The target was a co-chaperone DjlA N-terminal domain-containing protein from Planctomycetia: MSKDAFSERGQALEDEFFRRVDKRLLAELKAKDALQSDRKQLQEATGITNPDLLDELLAAGASAESIAAISLVPLVLVAWADGNVAPEERSPIIEAAKEKGITSDSPAAALLEQWLSVKPSRKLITTWQHYIAAVMDQMSVETQAALRSDLIGRAQAVANAAGGVLGFGKVSADEKRVLNELEQTLAR

The starting design was a 94-residue minibinder with three helices: SEEERNERIRMRVLKTKSDLHIADVVFIFLGSGKLSPLEKEARKEIEEAQKEIKELYSKVREGKAEEITEEEVEELEKKVERIKELLEKIIASR

Structure prediction before any mutation:
Amino acid sequence: MSKDAFSERGQALEDEFFRRVDKRLLAELKAKDALQSDRKQLQEATGITNPDLLDELLAAGASAESIAAISLVPLVLVAWADGNVAPEERSPIIEAAKEKGITSDSPAAALLEQWLSVKPSRKLITTWQHYIAAVMDQMSVETQAALRSDLIGRAQAVANAAGGVLGFGKVSADEKRVLNELEQTLAR
Amino acid sequence: SEEERNERIRMRVLKTKSDLHIADVVFIFLGSGKLSPLEKEARKEIEEAQKEIKELYSKVREGKAEEITEEEVEELEKKVERIKELLEKIIASR
Repeated sequence: MSKDAFSERGQALEDEFFRRVDKRLLAELKAKDALQSDRKQLQEATGITNPDLLDELLAAGASAESIAAISLVPLVLVAWADGNVAPEERSPIIEAAKEKGITSDSPAAALLEQWLSVKPSRKLITTWQHYIAAVMDQMSVETQAALRSDLIGRAQAVANAAGGVLGFGKVSADEKRVLNELEQTLAR
Repeated sequence: SEEERNERIRMRVLKTKSDLHIADVVFIFLGSGKLSPLEKEARKEIEEAQKEIKELYSKVREGKAEEITEEEVEELEKKVERIKELLEKIIASR
């Protein structure tokens, strides 16, 4: 063997460096593949093909497993209308979600609880508006008409049913303002 | 061909999955309070279909559409169509 010991140590250090670089690159490729897989699964779960909307949903924390939580964003917005979410407001919303099939140990319930714990950015409102428009485009004309004509009434009814507590007759002025903004956006 | 059959099965599973999602969204928006008996039935059917579609979708994702029978897909498609019918009845009953 004509290689000296110093040359062999130099080669071993170089080999270790490339092994570390390869491991980092593999991790980055795996992370990119996971994001693309999440986007594909969300598209397949929802029928939404718009890549910008899929990315908006992912940025909001949604996934194929948690996407049902997006449907309850109006309740989250109403709950935050006064600037905070009291425990008395949180529990009824979680219970309403359970009655609609979002079980407490599901990823959708976890996402909903996250939004009720830390005020979401206003971008969540825009994301929800884009989402519901895209989903409604996939409904029959009859179903779209039924839901569009009742959407604000349904949002108010969902907010009231969020705990039965709201049903004691009190939708605050702040909550009404939020609901009116949602109505104006969806009516366009 | 077997390839054409498997692609047809894959597309049917994906369409059924998205149809079920739309049905779930409609259900979420239908009511404000305690579920009527018809709404409880719809929730139960949706939950069962979601469990079943998860199994078929897993096979689709793994490239195993050949392991899915026509009967399995057809049965789930009929279940989702029944869910849509339940939702129409709920809408009409208002």

The site was mostly helical. The binder's first helix lay against target Glu44 to Thr46, Ile67, Ser71 and Lys100, and along a largely nonpolar surface that included Tyr131, Ile132, Val135 and Met139. Its second helix reached target Gln41, Glu44 and Glu99, and its third touched target Ala146. All structures and outcomes here are computed predictions, untested by experiment. Below, residues belong to the binder unless assigned to the target.

## Trial 1: F27D

Phe27, in the first helix, packed against target Lys100 and shared a backbone hydrogen bond with it. With F27D, affinity was predicted to fall sharply, and the starting design remained the running best. Asp27 kept the bond but lost the packing, suggesting that nonpolar contact with this lysine mattered more than an opposite charge.

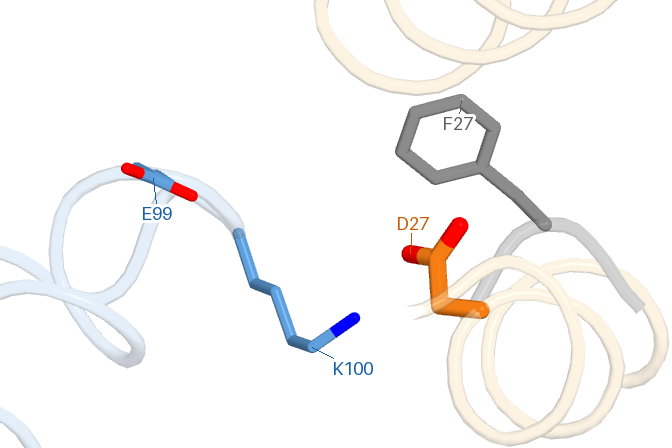
F27D near target Glu99 and Lys100, with the old side chain gray, the new one orange and target residues blue. Dashes in these pictures mark polar contacts in a single prediction; the text counts only contacts that most of the models share.

## Trial 2: D24L

Asp24, in the first helix, only grazed target Ala68 and Lys100. The predicted change in binding for D24L was an increase, making this the running best. Leu24 touched the same residues just as lightly, so the contacts did not explain the gain. Leucine may have been easier to shield from water than a carboxylate.

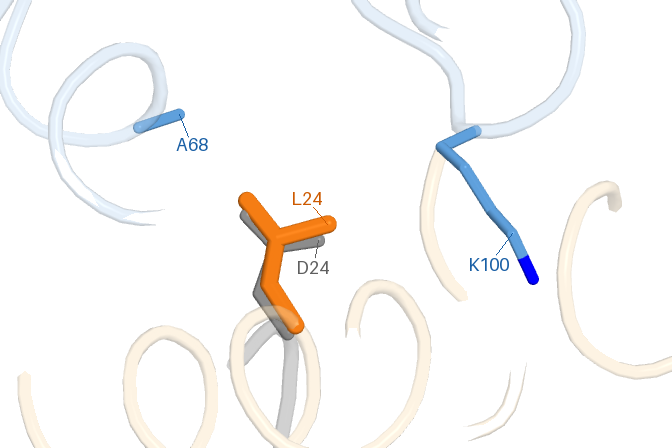
D24L near target Ala68 and Lys100.

## Trial 3: I22M+F29W

In the first helix, Ile22 lay against target Val135, Gln138 and Met139, and Phe29 against target Ser71, Ile132, Leu147 and Leu151. The I22M+F29W variant was expected to bind less strongly and was dropped. Met22 retained only target Val135, while Trp29 hydrogen-bonded to the target's Ser71 backbone but lost Leu147. Either new shape may have fitted poorly.

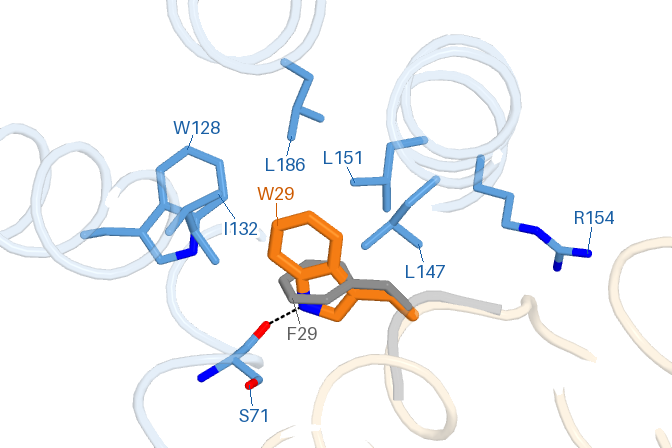
F29W among target Ser71, Ile132, Leu147 and Leu151.

## Trial 4: F27L

Phe27 still rested on target Lys100. With F27L, affinity was predicted to stay about level, and the running best stood. Leu27 merely brushed the lysine, but Ile28 gained a backbone hydrogen bond to it and Leu35 met target Glu99, perhaps compensating.

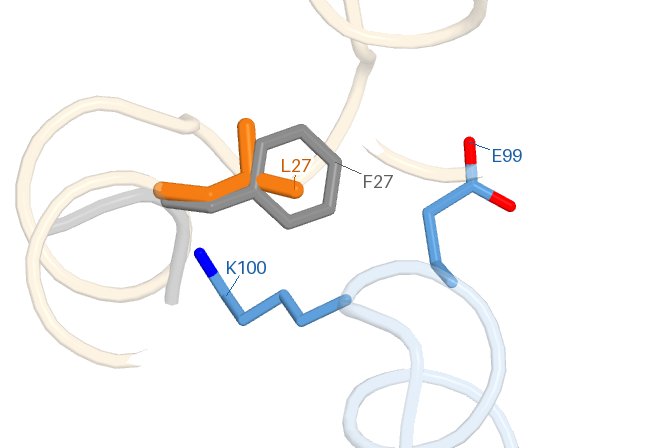
F27L beside target Glu99 and Lys100.

## Trial 5: S32W+Y57N

Ser32, in a loop, lightly touched target Lys100 and Arg154, while Tyr57, in the second helix, packed against and hydrogen-bonded to target Glu44. The computed change in binding for S32W+Y57N was a decrease, and neither edit was kept. Trp32 reached target Leu75, Lys100, Val158 and Ala161, but Asn57 made no stable contact and several first-helix contacts disappeared. These losses possibly outweighed the added surface.

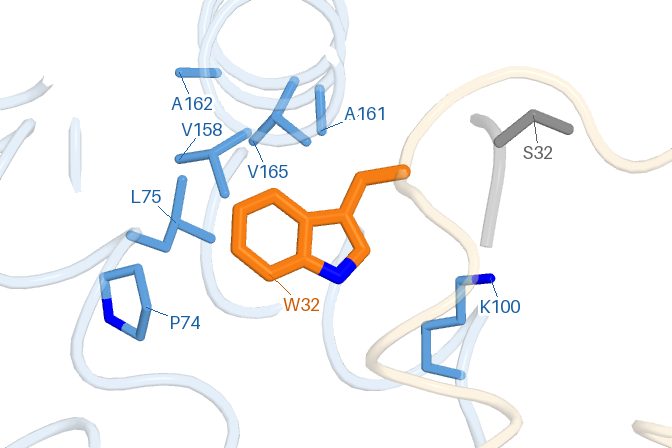
S32W with target Leu75, Lys100, Val158 and Ala161.

## Trial 6: F27A

This edit removed the Phe27 ring that lay on target Lys100. The F27A variant was predicted to bind less strongly and was discarded. Ala27 scarcely reached the lysine. Together with the aspartate and leucine variants, this suggested a preference for nonpolar bulk.

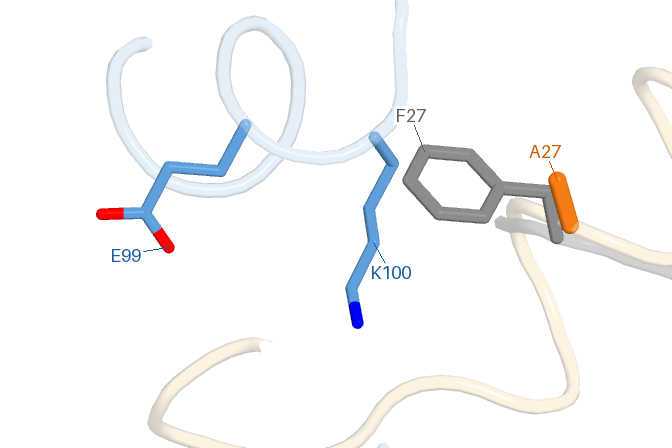
F27A beside target Glu99 and Lys100.

## Trial 7: H21I+Y57H

His21, in the first helix, contacted target Thr46 and Ile67 and hydrogen-bonded to target Tyr131; Tyr57 bonded to target Glu44. With H21I+Y57H, predicted affinity fell steeply, and the running best stood. The variant could not be placed reliably on the target. Isoleucine cannot reproduce histidine's side-chain hydrogen bond, a plausible cause that was not separated from Y57H.

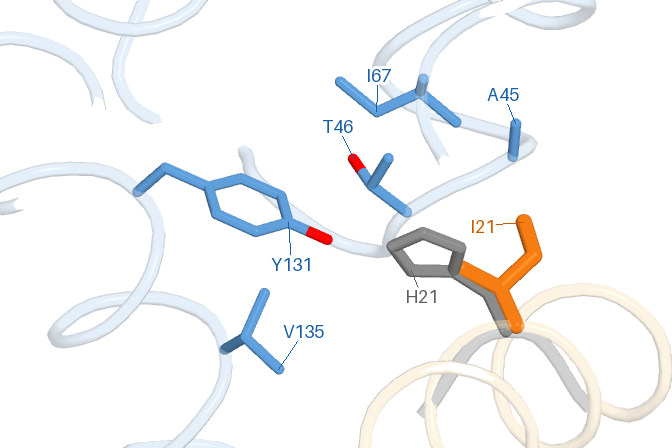
H21I, overlaid on the earlier design's pose, with target Thr46, Ile67 and Tyr131.

## Trial 8: L14E+L35F

Leu14, in the first helix, leaned on target Glu44, and loop residue Leu35 skimmed target Glu99 and Lys100. The modelled change in binding for L14E+L35F was a large decrease, and both edits were dropped. Phe35 packed against target Glu99, but Glu14 put a negative charge beside target Glu44, and Phe27 and Arg43 lost hydrogen bonds. Charge repulsion probably contributed.

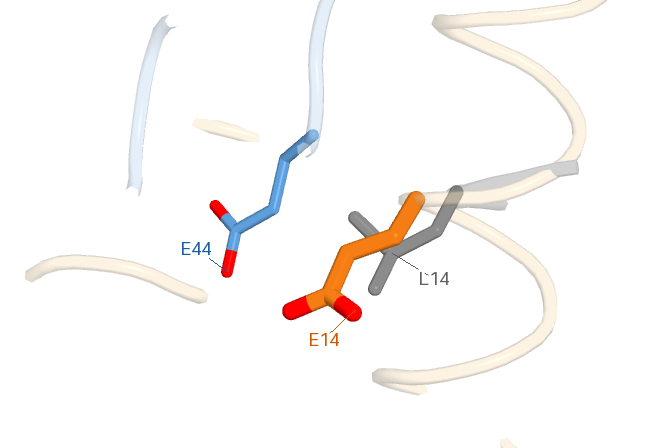
L14E beside target Glu44.

## Trial 9: H21Q+I22L

His21 bonded to target Tyr131, while Ile22 covered target Val135, Gln138 and Met139. The H21Q+I22L variant was predicted to bind far less strongly and was set aside. Its placement was too uncertain to assign contacts. Glutamine can form hydrogen bonds, so the shape of histidine, isoleucine or both may have mattered.

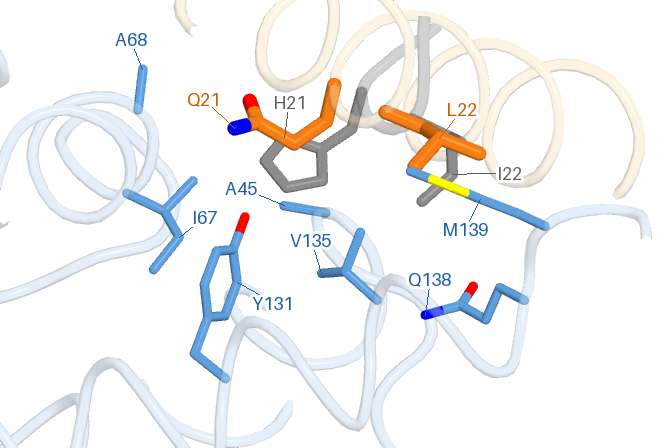
H21Q+I22L with target Ile67, Tyr131, Val135 and Met139.

## Trial 10: L35K+Y57H

Leu35 lay just within reach of target Glu99 and Lys100, and Tyr57 bonded to target Glu44. With L35K+Y57H, affinity was expected to drop greatly, and neither edit was retained. Lys35 found no lasting partner, and His57 only grazed the glutamate. The shorter ring, or positive charge near target Lys100, may have been responsible.

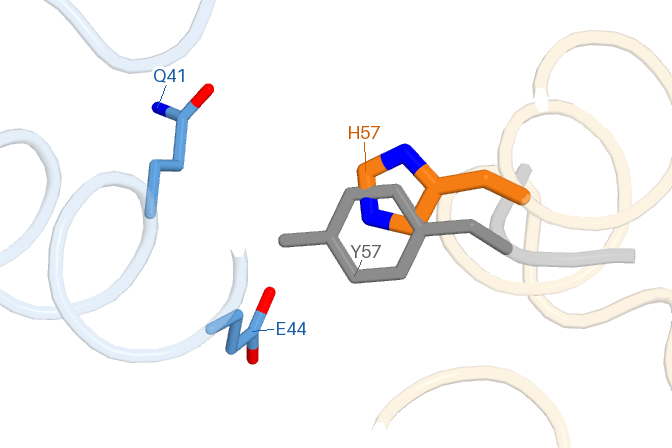
Y57H near target Gln41 and Glu44.

## Trial 11: K17E+I28L

In the first helix, Lys17 touched target Ala45, and Ile28 touched target Ser71, Leu72 and Lys100. The predicted change in binding for K17E+I28L was a large decrease, leaving the running best unchanged. Glu17 kept its contact, while Leu28 exchanged target Leu72 for Ala68 and Ile102 and gained backbone hydrogen bonds. The contacts offered no clear explanation, although Glu17 might have repelled target Glu44.

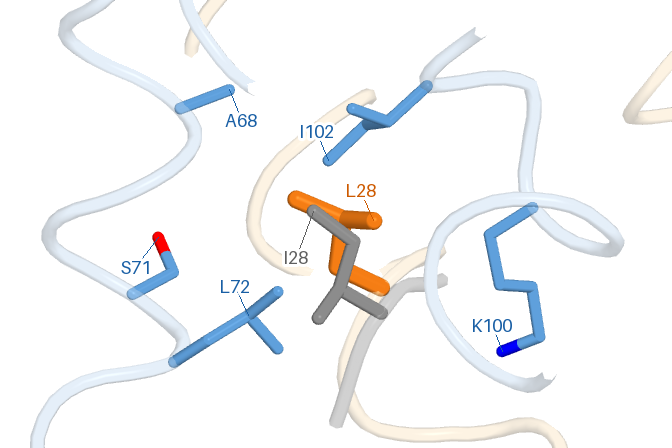
I28L among target Ala68, Ser71, Leu72, Lys100 and Ile102.

## Trial 12: L14Y+F29Y

Leu14 rested on target Glu44, and Phe29 sat among target Ser71, Ile132, Leu147 and Leu151. The L14Y+F29Y variant was predicted to bind more strongly and became the running best. Tyr14 hydrogen-bonded to target Glu44, and Tyr29 to target Trp128 and the Ser71 backbone. Adding hydroxyl bonds while preserving most of the packing probably helped, though neither edit was tried alone.

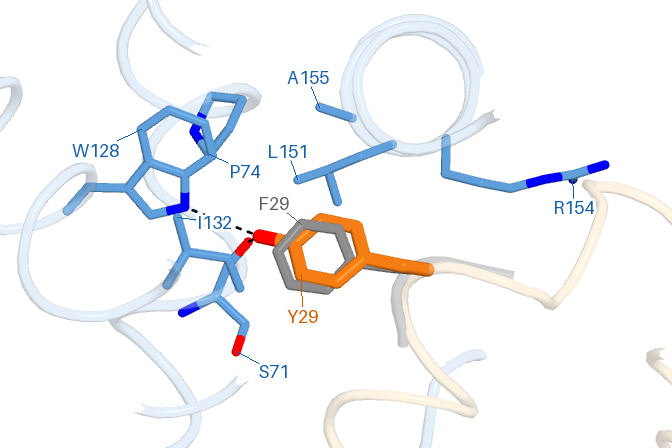
F29Y among target Ser71, Trp128, Ile132 and Leu151.

## Trial 13: K17H

Lys17 lay against target Ala45. With K17H, predicted affinity hardly moved, and lysine was retained. His17 made the same contact, suggesting that a full positive charge was unnecessary here.

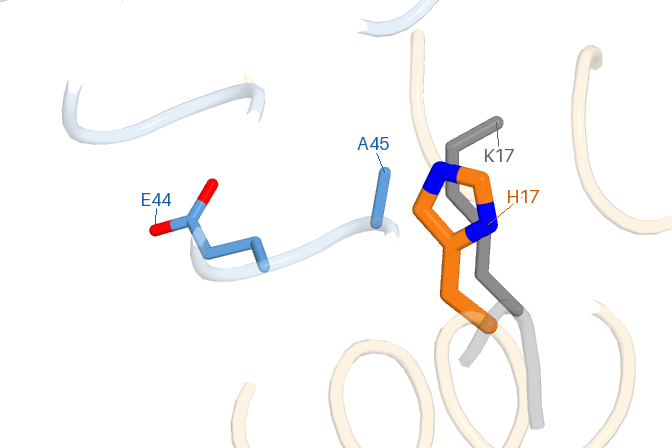
K17H near target Glu44 and Ala45.

## Trial 14: V26A+R43L

Val26, in the first helix, contacted target Met139, Thr143 and Leu147; Arg43, in the second, formed a salt bridge with target Glu99. The computed change in binding for V26A+R43L was an increase, and both edits were carried forward. Ala26 kept only target Met139, and Leu43 packed against the glutamate. His21 gained target Ala68 and Tyr29 traded target Leu151 for Val158, so the binder may have settled differently.

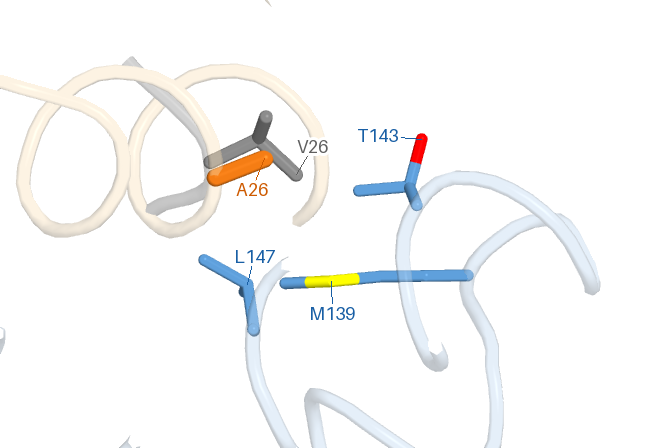
V26A beside target Met139, Thr143 and Leu147.

## Trial 15: R61T+E88D

Arg61, in the second helix, hydrogen-bonded to target Gln41; Glu88, in the third, sat near target Glu142. The R61T+E88D variant was expected to bind about as strongly and was not adopted. Thr61 lost contact and Asp88 preserved the like-charge pairing, suggesting that the arginine's bond contributed little.

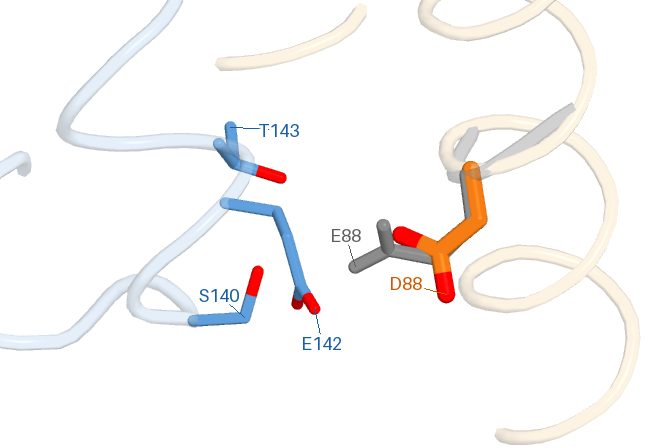
E88D near target Ser140, Glu142 and Thr143.

## Trial 16: H21L+Q50S

His21 hydrogen-bonded to target Tyr131, and Gln50, in the second helix, to the target's Gly101 backbone. With H21L+Q50S, affinity was predicted to fall sharply, and the running best stood. No dependable placement emerged. Losing either bond could have contributed, but the recurrence with each His21 replacement pointed toward the histidine.

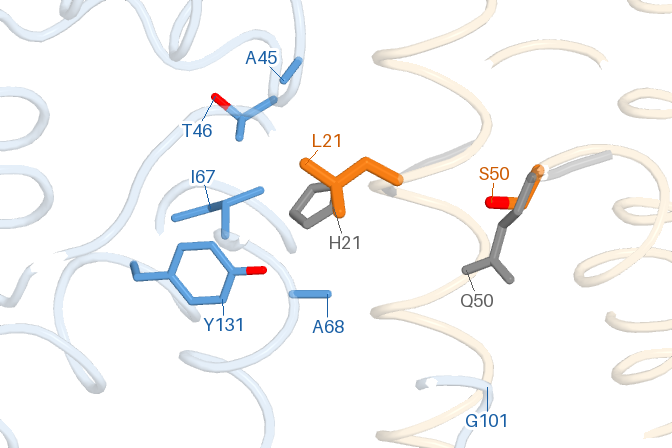
H21L+Q50S, overlaid on the earlier design's pose, with target Thr46, Ile67, Gly101 and Tyr131.

## Trial 17: I22N+L35R

Ile22 covered target Val135, Gln138 and Met139, while Leu35 brushed target Glu99. The modelled change in binding for I22N+L35R was a decrease, and the pair was discarded. Asn22 hydrogen-bonded to target Gln138 but left both nonpolar partners, and Arg35 made no persistent contact. The new bond probably did not repay the lost packing.

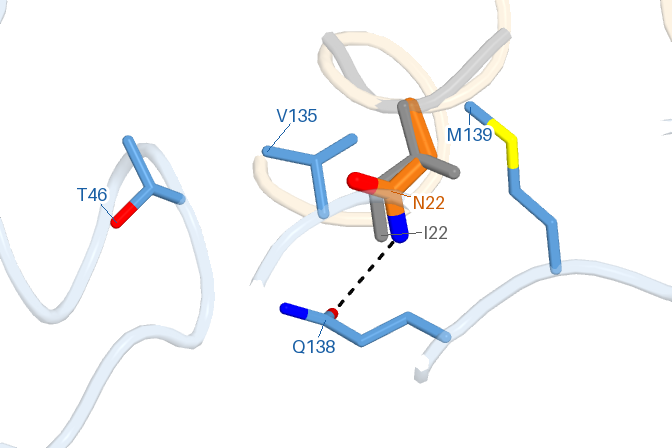
I22N with target Val135, Gln138 and Met139.

## Trial 18: L43Q

Leu43 lay against target Glu99. The L43Q variant was predicted to bind less strongly, so leucine stayed. Gln43 hydrogen-bonded to that glutamate's backbone, while His21, Ile28 and Tyr29 each lost a contact. Nonpolar packing here seemed to support the wider interface better than a polar bond.

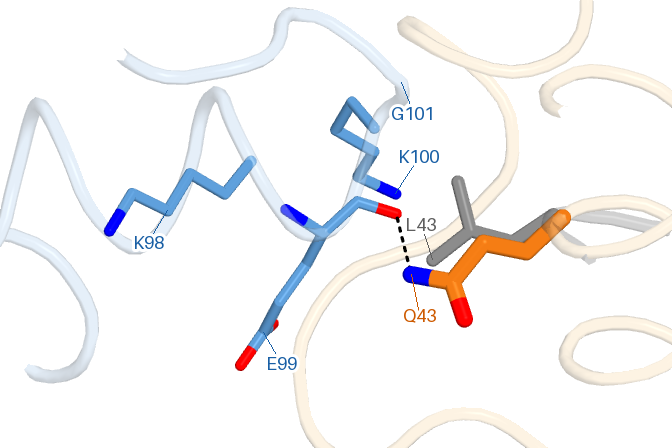
L43Q beside target Lys98, Glu99, Lys100 and Gly101.

## Final design and target preferences

The overall best design, D24L+L14Y+F29Y+V26A+R43L, was predicted to bind far more strongly than the start, with a confidently modelled interface: SEEERNERIRMRVYKTKSDLHIALVAFIYLGSGKLSPLEKEALKEIEEAQKEIKELYSKVREGKAEEITEEEVEELEKKVERIKELLEKIIASR

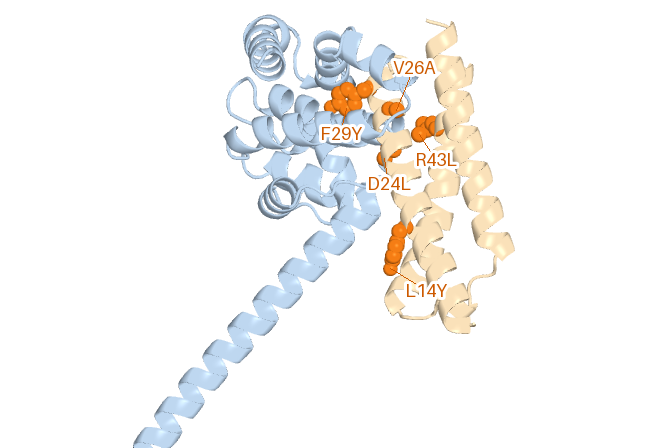
The final complex, with the target pale blue, the binder pale orange and changed side chains as orange spheres.

The predictions favored an interface carried by the first helix, with rings that both packed and hydrogen-bonded: His21 bonded to target Tyr131, and Tyr29 to target Ser71 and Trp128. Around them, they favored nonpolar side chains, with Ile22, Val25 and a small Ala26 on the target's Val135 and Met139 patch, and Leu24, Phe27, Ile28 and second-helix Leu43 along target Glu99 to Gly101. Tyrosines at 14 and 57 appeared to suit target Glu44, while histidine at 17 and threonine at 61 were tolerated.

The predictions disfavored a small or acidic residue at 27 and glutamine at 43. On the less certain evidence of paired edits, they also disfavored replacing His21, Ile22 or Tyr57, and placing acids at 14 or 17 near target Glu44. New hydrogen bonds seemed most useful when the surrounding packing survived.